Researcher: The target is the oxo-4-hydroxy-4-carboxy-5-ureidoimidazoline decarboxylase domain-containing protein from an unclassified Mycobacterium.

Target sequence: MHQGVGLEAYNALPLRRAVHAVYECCYSVVLATDLAGGRPYADHDALLRRADALLFSLGEVSIDRLLQAYPHMAECPPGAVSMVRAELARINRARLERMLGPEGGFYNW

Starting binder: MSEENVRRIRAAHDELEAAVNAGASPEEIDDKDDALFNVAVDIYRENPRIVDDLQFRAIAVAALRIPDPREMVATVKRLLQ

The predicted pose of the binder on its target:
Amino acid sequence: MHQGVGLEAYNALPLRRAVHAVYECCYSVVLATDLAGGRPYADHDALLRRADALLFSLGEVSIDRLLQAYPHMAECPPGAVSMVRAELARINRARLERMLGPEGGFYNW
Amino acid sequence: MSEENVRRIRAAHDELEAAVNAGASPEEIDDKDDALFNVAVDIYRENPRIVDDLQFRAIAVAALRIPDPREMVATVKRLLQ
Repeated sequence: MHQGVGLEAYNALPLRRAVHAVYECCYSVVLATDLAGGRPYADHDALLRRADALLFSLGEVSIDRLLQAYPHMAECPPGAVSMVRAELARINRARLERMLGPEGGFYNW
Repeated sequence: MSEENVRRIRAAHDELEAAVNAGASPEEIDDKDDALFNVAVDIYRENPRIVDDLQFRAIAVAALRIPDPREMVATVKRLLQ
């Protein structure tokens, strides 16, 4: 069972596990805590939109810390923060979608 | 980190440590792990800038990244000193 957790199951997780799941995707304590704290989400898009909003609200210091978890982006100049945020948003969205799996949760196959 | 917040984290940590050392059930260890985590979240919600505090952040990362409860508890204990 290496499918995603499913949105309904994610919404029902204890807070610690919900934060942990997002932290594994996004490597930001702030983003993971605030995203998990905004549950329940009505659908995948609602969760993903919230994750984007949280990422784009992070300050430059918080972005610099995130870049340490993405070595291929660690050389990015500070003035390129908006481009870095866009790339992080793309990566985080892909990882969060993988975490959630198919809409509607786990399927036995 | 303030002395009060250190005391809050230490109290929950010490309960978790005692359960781990006593060989408590996975359910009891999980419940106390949740309690420690919820204390950290409460502290964050009271003062979101606490994530810039190096001690707090190291504890949060240890709690999120160390899967073995015995190792996690030992690491958090060192960080609370």

Modeller: Every structure and binding effect described here is a computational prediction, not a measurement.

Researcher: Is the binder predicted to be weaker or stronger with Y44R?

Modeller: Weaker. In binder helix 2, Y44 rests against target V30, T33 and D34 and hydrogen-bonds to that aspartate. Arginine could in principle pair with the acid, but the mutant has no reliable bound arrangement, which suggests that a flexible, charged chain cannot replace the ring.

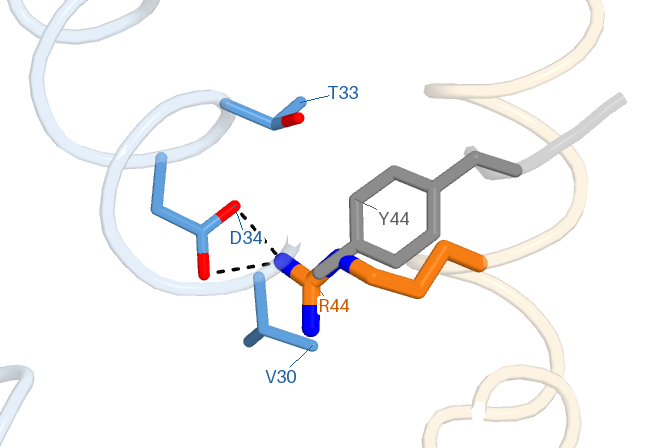
Y44R beside target V30, T33 and D34, with the old side chain gray, the new one orange and target residues blue. The close-ups each come from a single predicted structure, whose polar contacts are dashed; the text goes by what most predictions agree on, which may be fewer bonds.

Researcher: Is the binder's D34E mutant predicted to improve on the best design so far?

Modeller: No, it is a step backward. Binder D34, in helix 2, forms a salt bridge with target R16. Glutamate keeps the charge, so its extra length may be the problem, though its placement is uncertain.

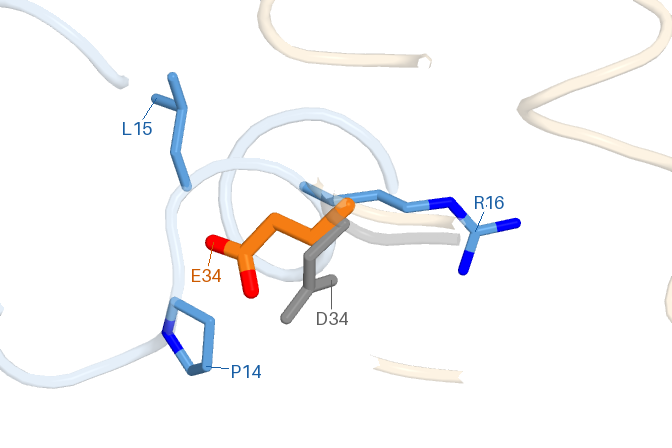
Binder change D34E with target P14, L15 and R16.

Researcher: How does A60G fare?

Modeller: It fares worse in the predictions. A60, in binder helix 4, touches target V29. The mutant's contacts are unclear, but glycine removes the methyl group and tends to loosen helices, and either could matter.

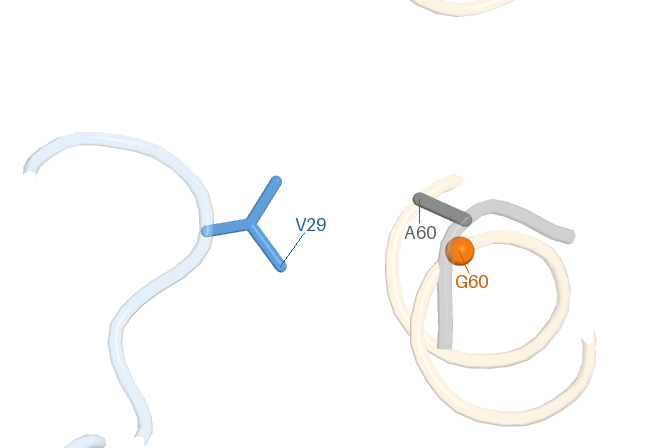
A60G with target V29.

Researcher: Would Y44H be expected to bind better or worse?

Modeller: Worse, with no dependable docking. Histidine is aromatic and can hydrogen-bond, but it is smaller and more polar than tyrosine. It may be unable to span target V30, T33 and D34 as Y44 does.

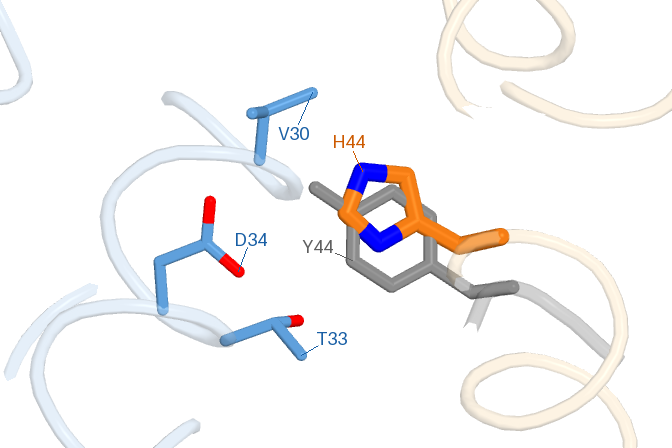
Y44H with target V30, T33 and D34.

Researcher: Is predicted binding diminished by R45A?

Modeller: Yes, it is. R45, in binder helix 2, only grazes target G37, and the mutant cannot be placed reliably. The contacts do not explain this loss.

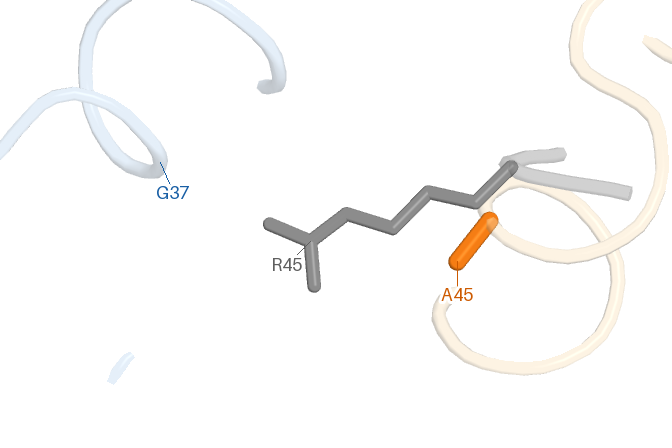
R45A with target G37.

Researcher: True or false: L64Q is predicted to outperform the best design so far.

Modeller: False, it underperforms. L64, in binder helix 4, nestles against target H20, Y23 and V29, with a backbone hydrogen bond to H20. The mutant finds no convincing fit, plausibly because a polar amide suits this largely nonpolar patch poorly.

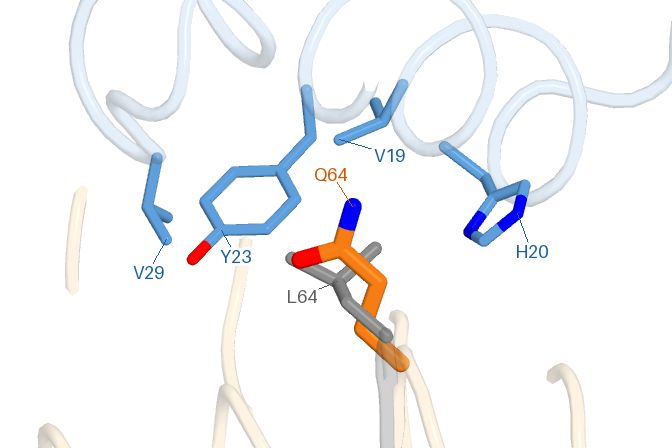
L64Q with target V19, H20, Y23 and V29.

Researcher: Weaker or stronger with L64S?

Modeller: Predicted weaker, and its position on the target is unsettled. Serine is polar and probably too short to reproduce leucine's packing against target H20, Y23 and V29. Both replacements point to a need for hydrophobic bulk.

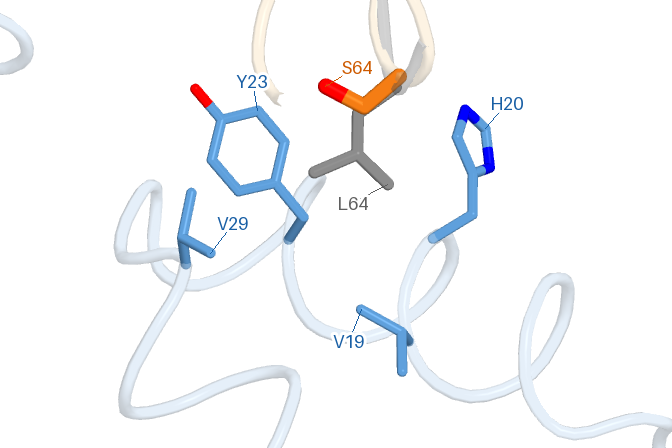
L64S, overlaid on the earlier design's pose, with target V19, H20, Y23 and V29.

Researcher: Is D30Q a predicted improvement?

Modeller: No, a step backward. D30, in binder helix 2, forms salt bridges with target R16 and R17. No trustworthy contacts emerge for glutamine, and losing the negative charge beside those arginines is the likely cost.

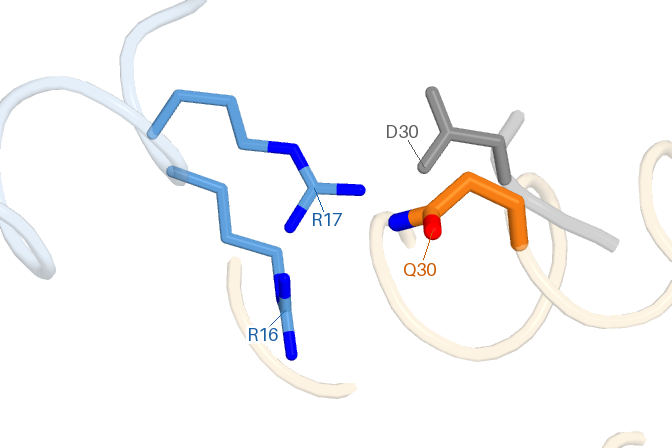
D30Q with target R16 and R17.

Researcher: How does Y44F compare with the best design so far?

Modeller: It is computed to fare worse, with no clear binding mode. Phenylalanine keeps the ring but lacks the hydroxyl to bond with target D34. Taken with arginine and histidine, this suggests that the position needs both tyrosine's ring and its hydroxyl.

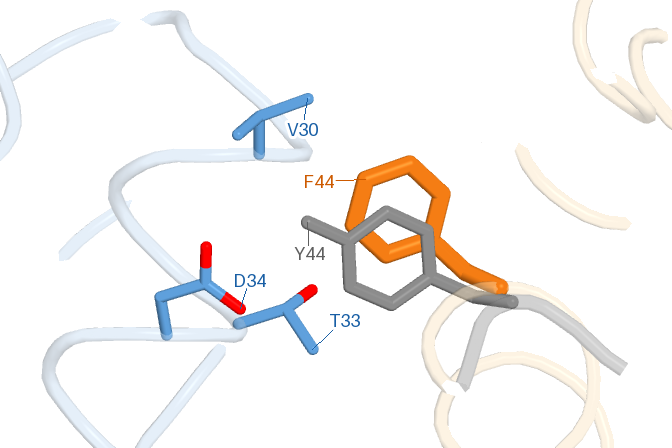
Y44F, overlaid on the earlier design's pose, with target V30, T33 and D34.

Researcher: Would F37Y bind better or worse?

Modeller: Worse, by prediction. F37, in binder helix 2, lies against target R16 and V19. The added hydroxyl may crowd that spot or be buried without a partner, but the mutant's geometry is too uncertain to tell.

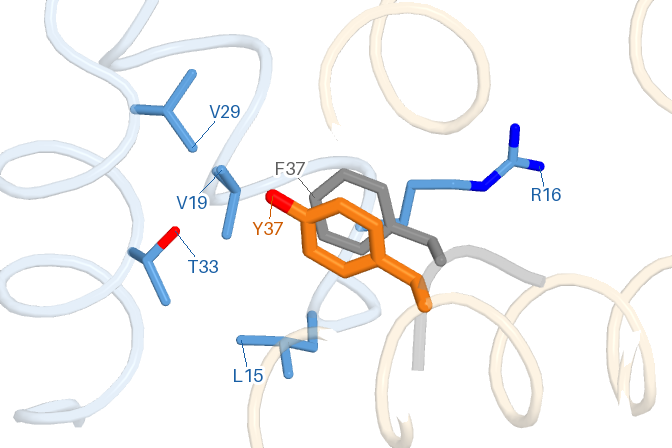
F37Y with target L15, R16, V19, V29 and T33.

Researcher: Does N38M diminish modelled binding?

Modeller: Yes. N38, in binder helix 2, just brushes target L15. Methionine might seem a good neighbour for leucine, yet no well-defined complex results, and the contacts offer no explanation.

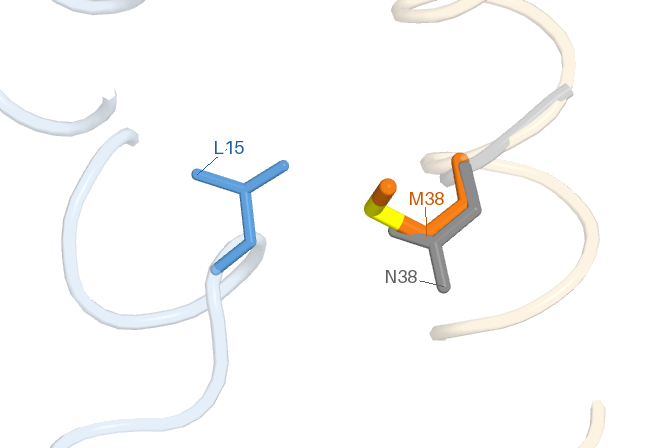
N38M, overlaid on the earlier design's pose, with target L15.

Researcher: True or false: F37W would outperform the best design so far.

Modeller: False, it is predicted to underperform, so the starting design still stands unchanged. Phenylalanine's packing on target R16 and V19 gives way to an uncertain fit. Tryptophan, like tyrosine, is larger and adds a polar group, which this site seems not to accommodate.

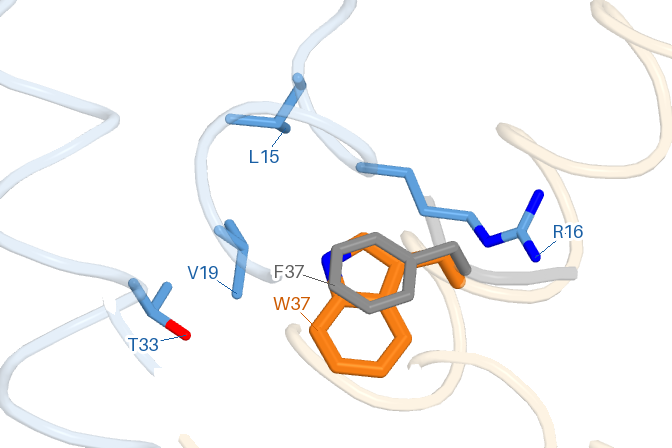
F37W with target L15, R16, V19 and T33.

Researcher: Weaker or stronger with D33A?

Modeller: Far stronger in the prediction, and this mutant becomes the best design so far. D33, in binder helix 2, packs against target R16 and forms a salt bridge with it, whereas alanine hardly reaches it. The gains come in binder helix 4: L64 now also packs against target R16 and V19, and binder R65 forms a salt bridge with target E24.

Binder D30 and D34 already pair with target R16, so another acid may crowd the site. Removing it perhaps lets the binder settle more favorably.

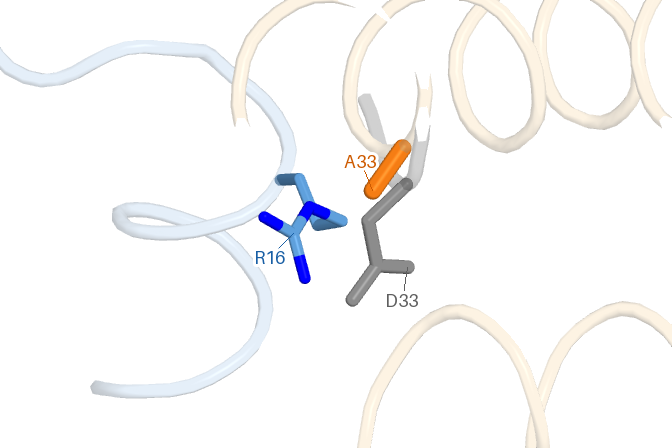
D33A with target R16.

Researcher: With D33A carried forward, is R78K a predicted improvement?

Modeller: No, it is roughly equal and is not kept. Neither arginine nor lysine at this position in binder helix 5 makes lasting contact with the target, and the charge is unchanged.

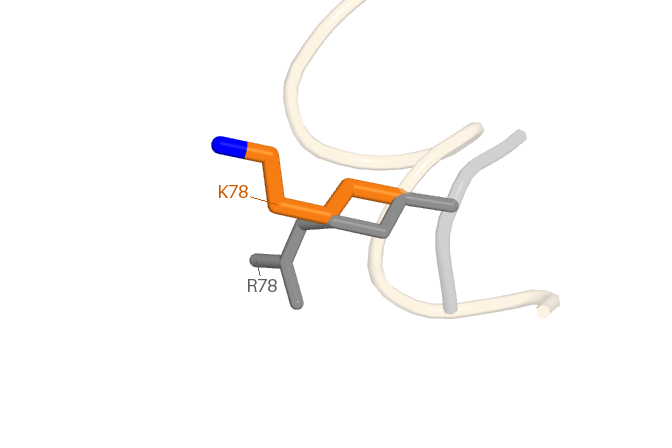
R78K, with no target residue close enough to be drawn.

Researcher: How does R57H fare?

Modeller: It is predicted to fare better, and joins D33A in the best design so far. R57, in binder helix 4, puts a positive charge near target R65. Histidine, shorter and mostly neutral, packs against that arginine, probably relieving repulsion. In binder helix 3, V51 gains a backbone hydrogen bond to target R65, and D52 comes to rest on target V61.

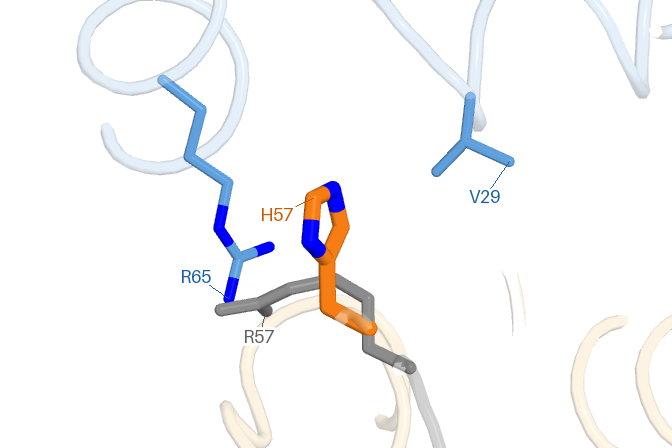
R57H with target V29 and R65.

Researcher: Would A33S bind better or worse than that design?

Modeller: Neither; predicted binding is about the same, so alanine stays. Both side chains only skim target R16, which suggests that being small and uncharged matters more here than being alanine.

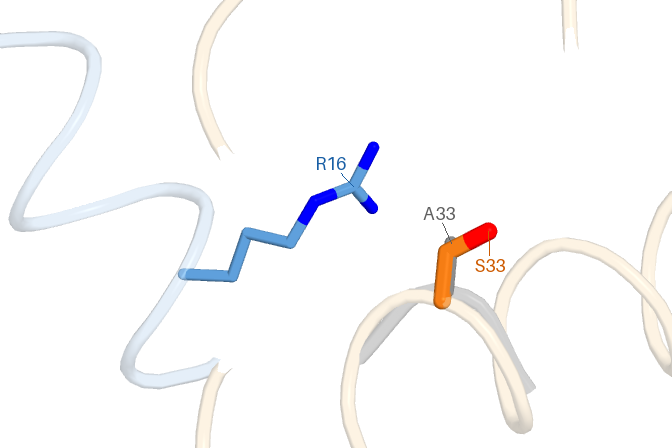
A33S with target R16.

Researcher: Is predicted binding diminished by F37D?

Modeller: Yes, greatly, and the change is dropped. The ring that covers target R16 and V19 is gone, and no credible docking remains. Although aspartate could attract the arginine, charge apparently cannot replace that nonpolar packing.

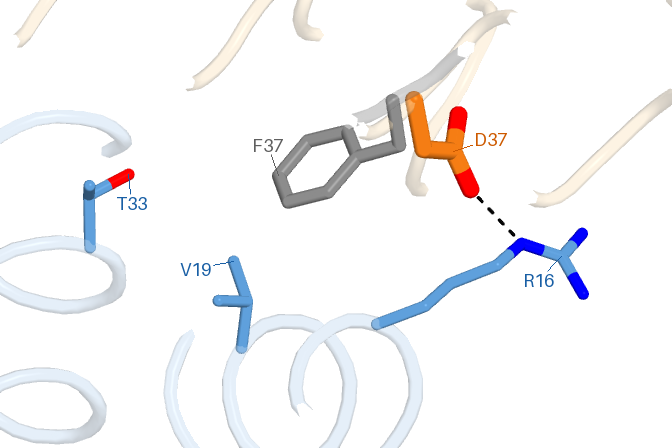
F37D with target R16, V19 and T33.

Researcher: Which design ranks best overall?

Modeller: The one carrying D33A and R57H. It is predicted to bind far better than the start, with a confidently modelled interface.

Its sequence: MSEENVRRIRAAHDELEAAVNAGASPEEIDDKADALFNVAVDIYRENPRIVDDLQFHAIAVAALRIPDPREMVATVKRLLQ

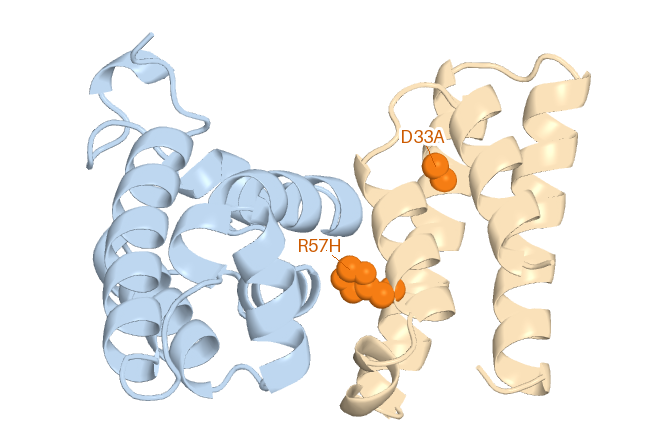
The whole final complex, with the target pale blue, the binder pale orange and the side chains from D33A and R57H as orange spheres.

Researcher: What does this target want from a binder?

Modeller: In binder helix 2, the predictions favor aspartate at 30 facing target R16 and R17, aspartate at 34 facing R16, and a small, uncharged residue at 33. Packing comes from phenylalanine at 37 on target R16 and V19, valine at 41 on target L15 and T33, and tyrosine at 44 on target T33 and D34, with a hydrogen bond to the latter.

In helix 4, they favor histidine over arginine at 57, beside target R65, and leucine at 64 against target R16, V19, H20 and Y23. Binder R65 meets target Y23 and E24, while binder V51, D52 and A63 add packing or backbone hydrogen bonds, though no mutant tests those positions or V41.

The predictions disfavor an extra acid at 33, a positive charge at 57, larger or more polar residues at 37, and polar ones at 64. Even the conservative binder changes D30Q, D34E and Y44F rank lower. Binder N38, R45 and A60 also seem best left alone: they are not prominent in the final interface, but the changes tried there weaken the starting design's predicted binding.